Designing a nanobody against a bacterial nucleotidyl transferase domain

A phenylalanine on a loop of the target joins nearby valine, leucine and isoleucine side chains in a greasy patch, with charged residues around it. The target is a bacterial polymerase nucleotidyl transferase domain-containing protein, possibly just one domain of it, and the binder is a 122-residue nanobody. Every verdict on binding, like every structure here, comes from computation rather than measurement.

Target sequence: MNRENLIAFLKAHGAEIRGYGVKSLALFGSVARDEATANSDIDLLVEFDGKVTFDCYMDLKFFLEDSLGCPVDVVSKKMLKPQIRDVIETEAIYVS

Starting nanobody: EVQLVESGGGLVQPGRSLTLSCAASGFTSYKTLMGWYRQAPGKQRELVALIFRDYTYYADSVKGRFTISRDNAKNSIYLQMNSLRPEDTALYYCAKQKGFGDDSYSDENYYWGQGTQVTVSS

Numbering runs sequentially along each chain and follows no antibody convention. Each trial makes a mutation in the incumbent, the best binder so far, and is judged against it.

Trial 1. D103L replaces a CDR3 aspartate that has no lasting contact with the target. Is the binder better, worse or equivalent? Result: predicted to be equivalent, so the starting design stays. Leu103 rests against target Met79, but this hydrophobic contact apparently adds little.

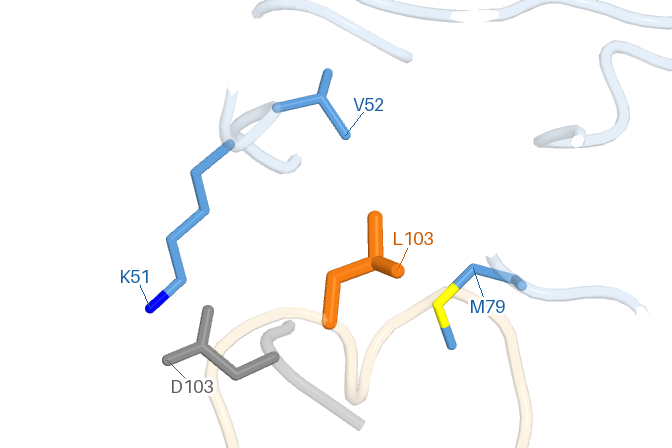
D103L, with the old side chain in gray, the new one in orange, and target Lys51, Val52 and Met79 in blue. Only one of the repeated predictions is pictured each time, with dashes for its possible hydrogen bonds; only those that persist from model to model count as bonds in the text.

Trial 2. S106N changes another CDR3 residue with no regular partner on the target. Could you say whether this is favourable? Result: neutral in the prediction, and not carried forward. Asn106 is just as unengaged, which probably explains why this polar exchange passes unnoticed.

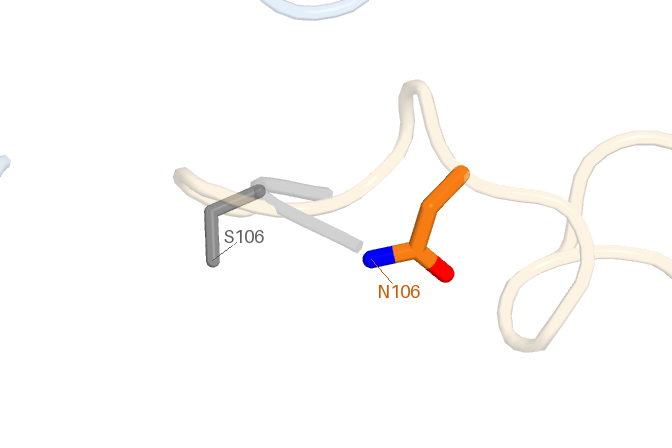
S106N, with the old binder laid onto the new pose and no target residue near enough to draw.

Trial 3. Y105T removes a CDR3 ring that leans on target Met79. For binding, do we keep it or toss it? Result: either, since modelled binding is about the same; the incumbent stays. Thr105 makes no steady contact, suggesting that the ring's touch on the methionine is dispensable.

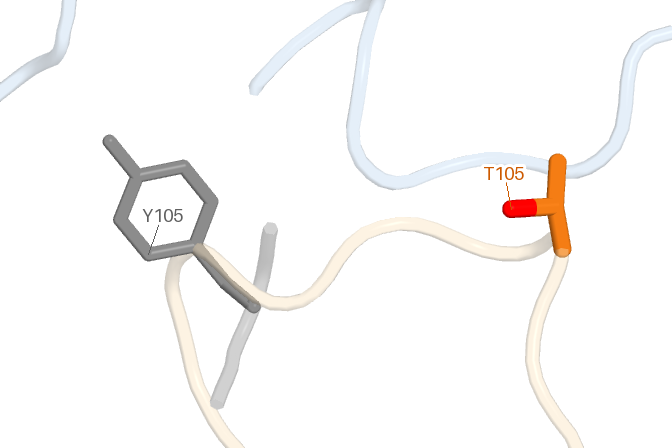
Y105T, with the old binder superimposed on the new pose and no target residue within drawing range.

Trial 4. G99S adds a small polar side chain to a CDR3 glycine that grazes target Met79. Does affinity go up or down? Result: in neither direction, the prediction suggests, and glycine stays. Ser99 also only brushes the methionine, so its hydroxyl seems to find nothing useful.

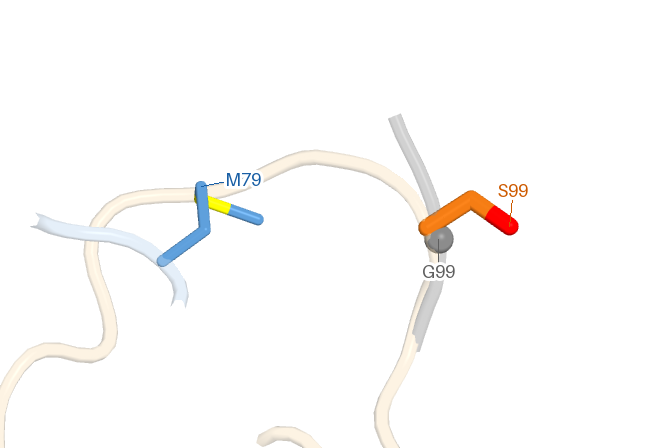
G99S beside target Met79.

Trial 5. G99P puts a rigid proline at that same glancing contact with target Met79. Better, worse or equivalent? Result: computed to be equivalent, leaving the incumbent in place. The contact remains faint. With glycine, serine and proline faring alike, this position appears to demand little.

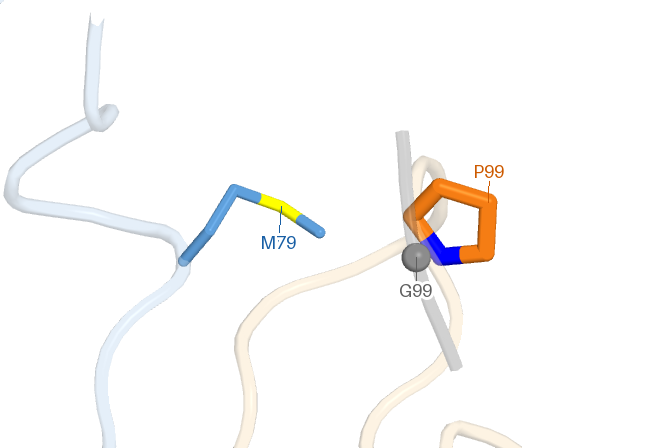
G99P beside target Met79.

Trial 6. D54Q replaces a CDR2 aspartate that forms a salt bridge with target Arg33. Would you call this favourable? Result: no, predicted binding is worse, and aspartate stays. Gln54 only skims target Gly29, Arg33 and Glu91. A neutral amide cannot match the arginine's positive charge, so the lost pairing is the likely cost.

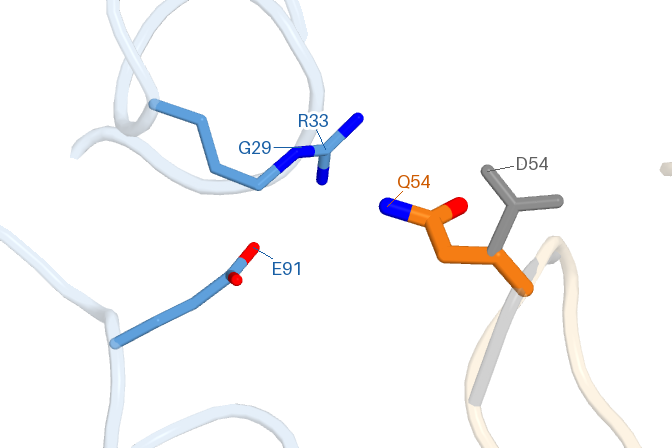
D54Q with target Gly29, Arg33 and Glu91.

Trial 7. Y105F takes the hydroxyl off the CDR3 tyrosine lying against target Met79. Keep or toss? Result: either, with expected binding essentially unchanged; the incumbent stands. Phe105 lies along target Leu80, Lys81 and Pro82, while the binder's framework Leu47 loses touch with target Gln83. These shifts may cancel, though the similar showing of threonine suggests that the position simply matters little.

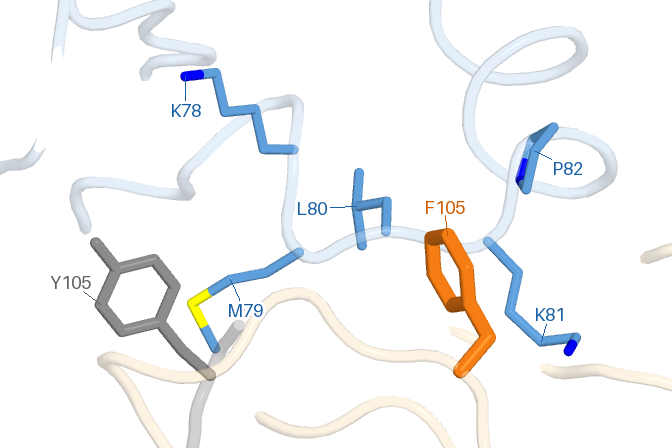
Y105F, with the old binder laid onto the new pose, beside target Lys78, Met79, Leu80, Lys81 and Pro82.

Trial 8. Y55M replaces a CDR2 tyrosine that nestles against target Phe28, Ile84, Val87, Ile88 and Glu91, and hydrogen bonds to that glutamate and the backbone of target Gly29. Which way does affinity move? Result: far down in the prediction, and the mutation is dropped. No reliable pose emerges, so the new contacts cannot be read. Presumably a flexible methionine replaces neither the ring's broad packing nor the tyrosine's hydrogen bonds.

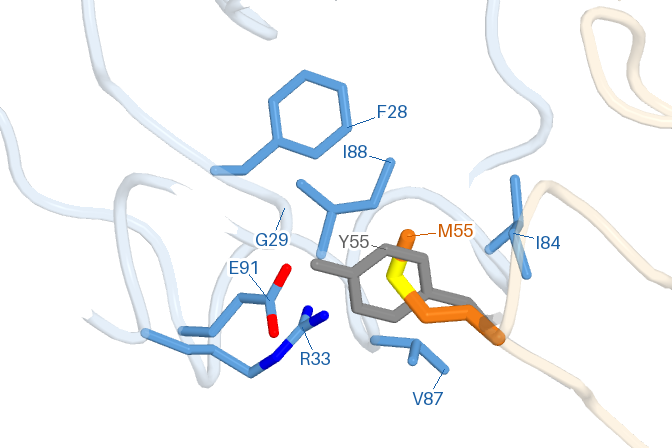
Y55M with target Phe28, Gly29, Arg33, Ile84, Val87, Ile88 and Glu91.

Trial 9. L33E puts an acid in place of a CDR1 leucine that sits against target Lys81 and Ile84. Better binder, worse or equivalent? Result: a better predicted binder, which becomes the incumbent. Glu33 keeps those contacts, reaches target Leu80 and hydrogen bonds to the backbone of target Lys81. The binder's framework Tyr37 now touches that lysine too. Glutamate probably helps by packing with its carbon stem while its tip accepts the hydrogen bond; no salt bridge appears.

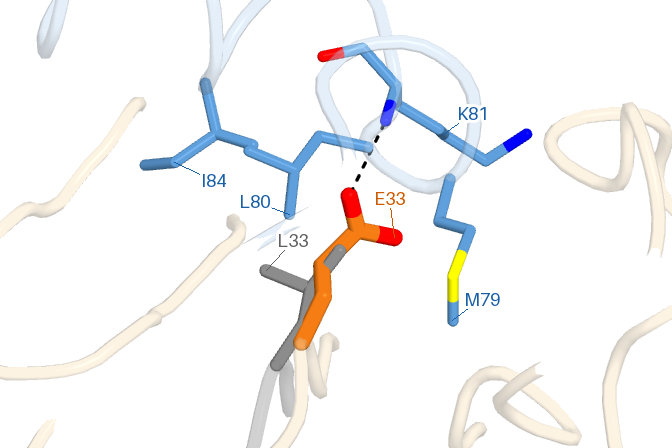
L33E with target Met79, Leu80, Lys81 and Ile84.

Trial 10. F100L shrinks a CDR3 phenylalanine that, in the new incumbent, covers target Val52, Thr53, Phe54 and Tyr57. Is that a favourable change? Result: predicted to be neither favourable nor harmful, and not adopted. Leu100 retains only target Val52 and Tyr57, so the ring's wider reach seems to contribute little.

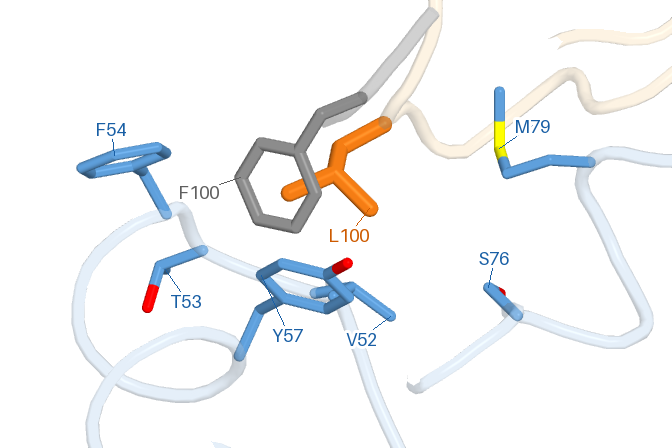
F100L with target Val52, Thr53, Phe54, Tyr57, Ser76 and Met79.

Trial 11. Y55G removes the CDR2 side chain that spans the target's hydrophobic patch and bonds to its Gly29 and Glu91. Keep or toss? Result: toss, as computed binding is far worse. Gly55 has no stable contact. Binder Glu33 trades its backbone bond and its packing on target Leu80 and Lys81 for a salt bridge to that lysine, which also gains contacts from binder Tyr37 and Leu47. Evidently this rearrangement cannot make up for the tyrosine.

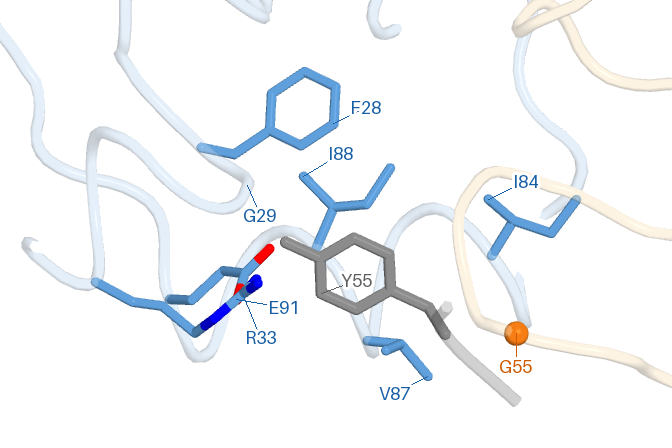
Y55G with target Phe28, Gly29, Arg33, Ile84, Val87, Ile88 and Glu91.

Trial 12. F52M exchanges a CDR2 ring that presses on target Phe28, Val75, Leu80 and Ile88. In your opinion, is affinity pushed up or down? Result: neither, by prediction, so phenylalanine stays. Met52 holds only target Val75. Binder Glu33 loses its packing on target Leu80 and Ile84, while binder Tyr55 settles against target Gly29. The contacts do not explain why these losses cost so little.

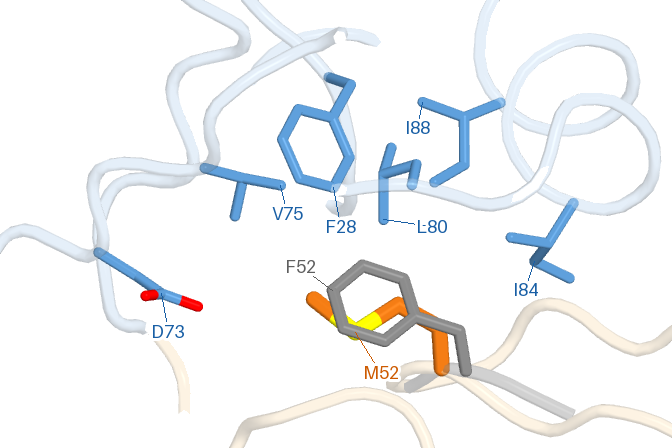
F52M with target Phe28, Asp73, Val75, Leu80, Ile84 and Ile88.

Trial 13. F100N puts a small amide where the CDR3 ring meets target Val52, Thr53, Phe54 and Tyr57. Better, worse or equivalent? Result: equivalent as modelled, and the incumbent stays. Asn100 makes no persistent contact, while binder Tyr55 gains packing on target Gly29 and binder Tyr57 on target Val87. Taken with the leucine trial, this suggests that the patch under position 100 is optional.

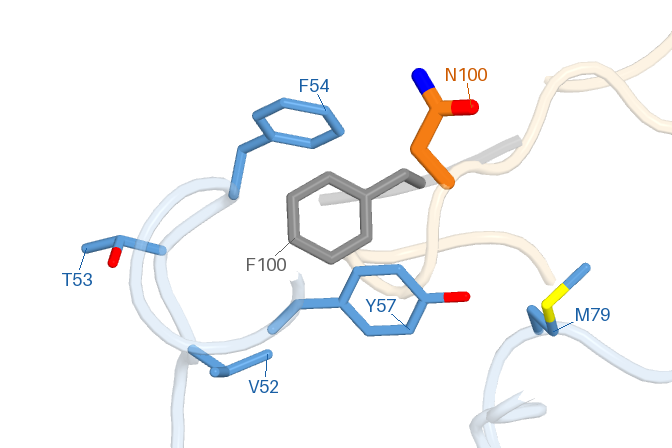
F100N with target Val52, Thr53, Phe54, Tyr57 and Met79.

Trial 14. D102A trims a CDR3 aspartate that just brushes target Met79. Could you say whether it favours binding? Result: yes, predicted binding improves, and D102A joins L33E in the incumbent. Ala102 touches the methionine just as lightly, so contacts offer no explanation. Shedding a charge near the interface might ease the cost of displacing water, but that is conjecture.

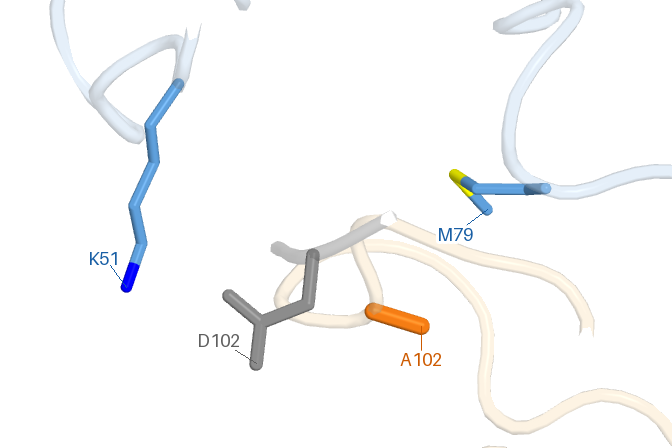
D102A with target Lys51 and Met79.

Trial 15. Y57I puts a branched aliphatic side chain in place of the binder's CDR2 tyrosine that rests on target Gln83. Keep or toss? Result: toss, because modelled binding worsens greatly. Ile57 touches target Gln83, Ile84 and Val87. Binder Tyr37 and Tyr110 gain hydrogen bonds to target Lys81, and binder Phe52 reaches target Ile84. However, binder Tyr55 leaves that isoleucine, binder Leu47 leaves target Gln83, and the backbone of binder Tyr105 loses its bond to target Lys81. Isoleucine may win its own contacts by unsettling more valuable ones.

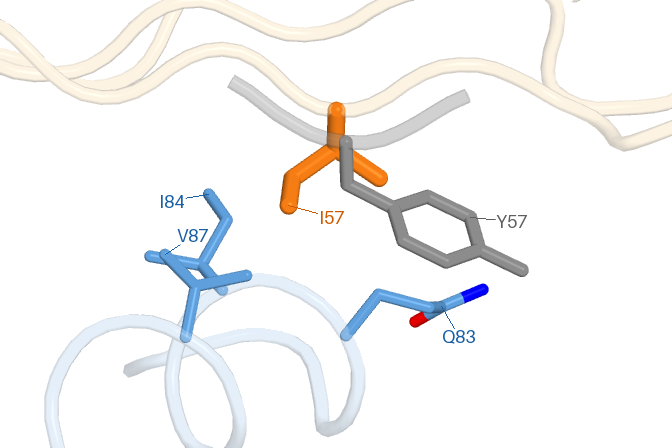
Y57I with target Gln83, Ile84 and Val87.

Trial 16. K31Y replaces a CDR1 lysine that now forms salt bridges with target Asp41 and Asp73. Does affinity rise or fall? Result: predicted affinity seems to do neither, and lysine stays. Tyr31 merely grazes those aspartates. Perhaps the bridges add little because their charges are about as well satisfied by water.

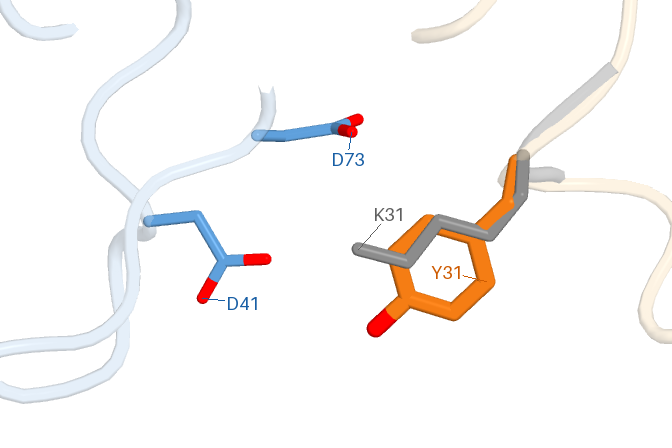
K31Y with target Asp41 and Asp73.

Trial 17. R53K swaps one base for another in CDR2, where arginine forms salt bridges with target Asp43 and Asp73. Better, worse or equivalent? Result: predicted to be better, and carried forward. Lys53 preserves the bridges and also packs against target Phe28 and Asp43. Binder Tyr55 gains a hydrogen bond to target Arg33, while binder Lys31 loses its bridge to target Asp73. The slimmer lysine plausibly delivers the same charge with a closer fit.

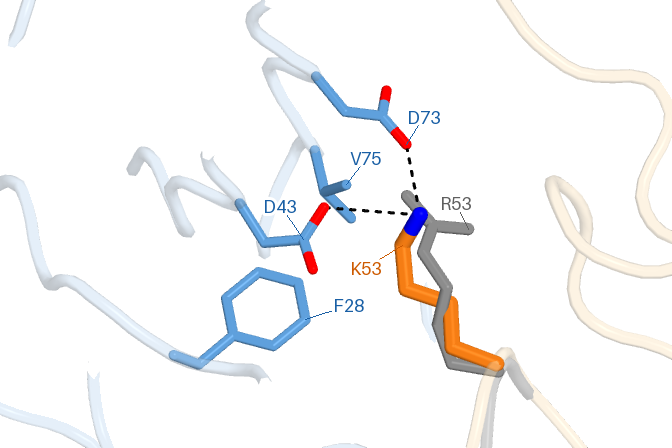
R53K with target Phe28, Asp43, Asp73 and Val75.

The best design overall is L33E/D102A/R53K. It is predicted to bind far better than the starting nanobody, and its interface is modelled with confidence.

Final sequence: EVQLVESGGGLVQPGRSLTLSCAASGFTSYKTEMGWYRQAPGKQRELVALIFKDYTYYADSVKGRFTISRDNAKNSIYLQMNSLRPEDTALYYCAKQKGFGADSYSDENYYWGQGTQVTVSS

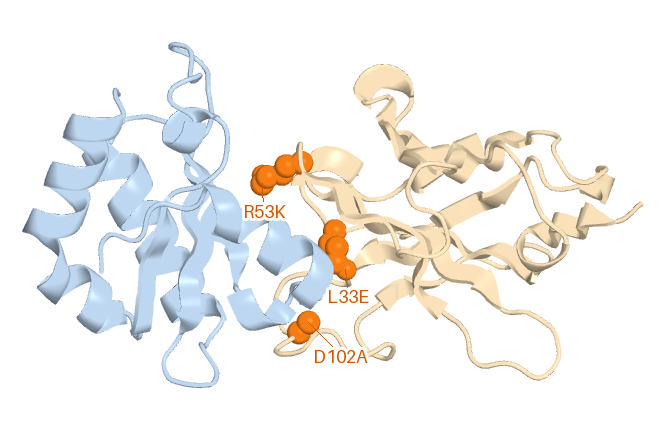
The whole final complex, with the target in pale blue, the binder in pale orange and the side chains of L33E/D102A/R53K as orange spheres.

So what does this target want from a binder? The predictions favour an interface built on CDR2. Tyrosine at 55 lays its ring across target Phe28, Ile84, Val87 and Ile88 and hydrogen bonds to the polar groups nearby. Aspartate at 54 pairs with target Arg33, lysine at 53 suits target Asp43 and Asp73 better than arginine does, and tyrosine at 57 rests on target Gln83. Position 52 accepts either phenylalanine or methionine.

Outside CDR2, the predictions favour glutamate at 33, which bonds to the backbone of target Lys81, and alanine over aspartate at 102, for reasons that remain unclear. Binder positions 31, 99, 100, 103, 105 and 106 tolerate the mutations tried, even where contacts vanish. The changes to avoid, on these predictions, are giving up the tyrosine at 55, neutralising the acid at 54, and trading the ring at 57 for isoleucine, however much extra packing that appears to offer.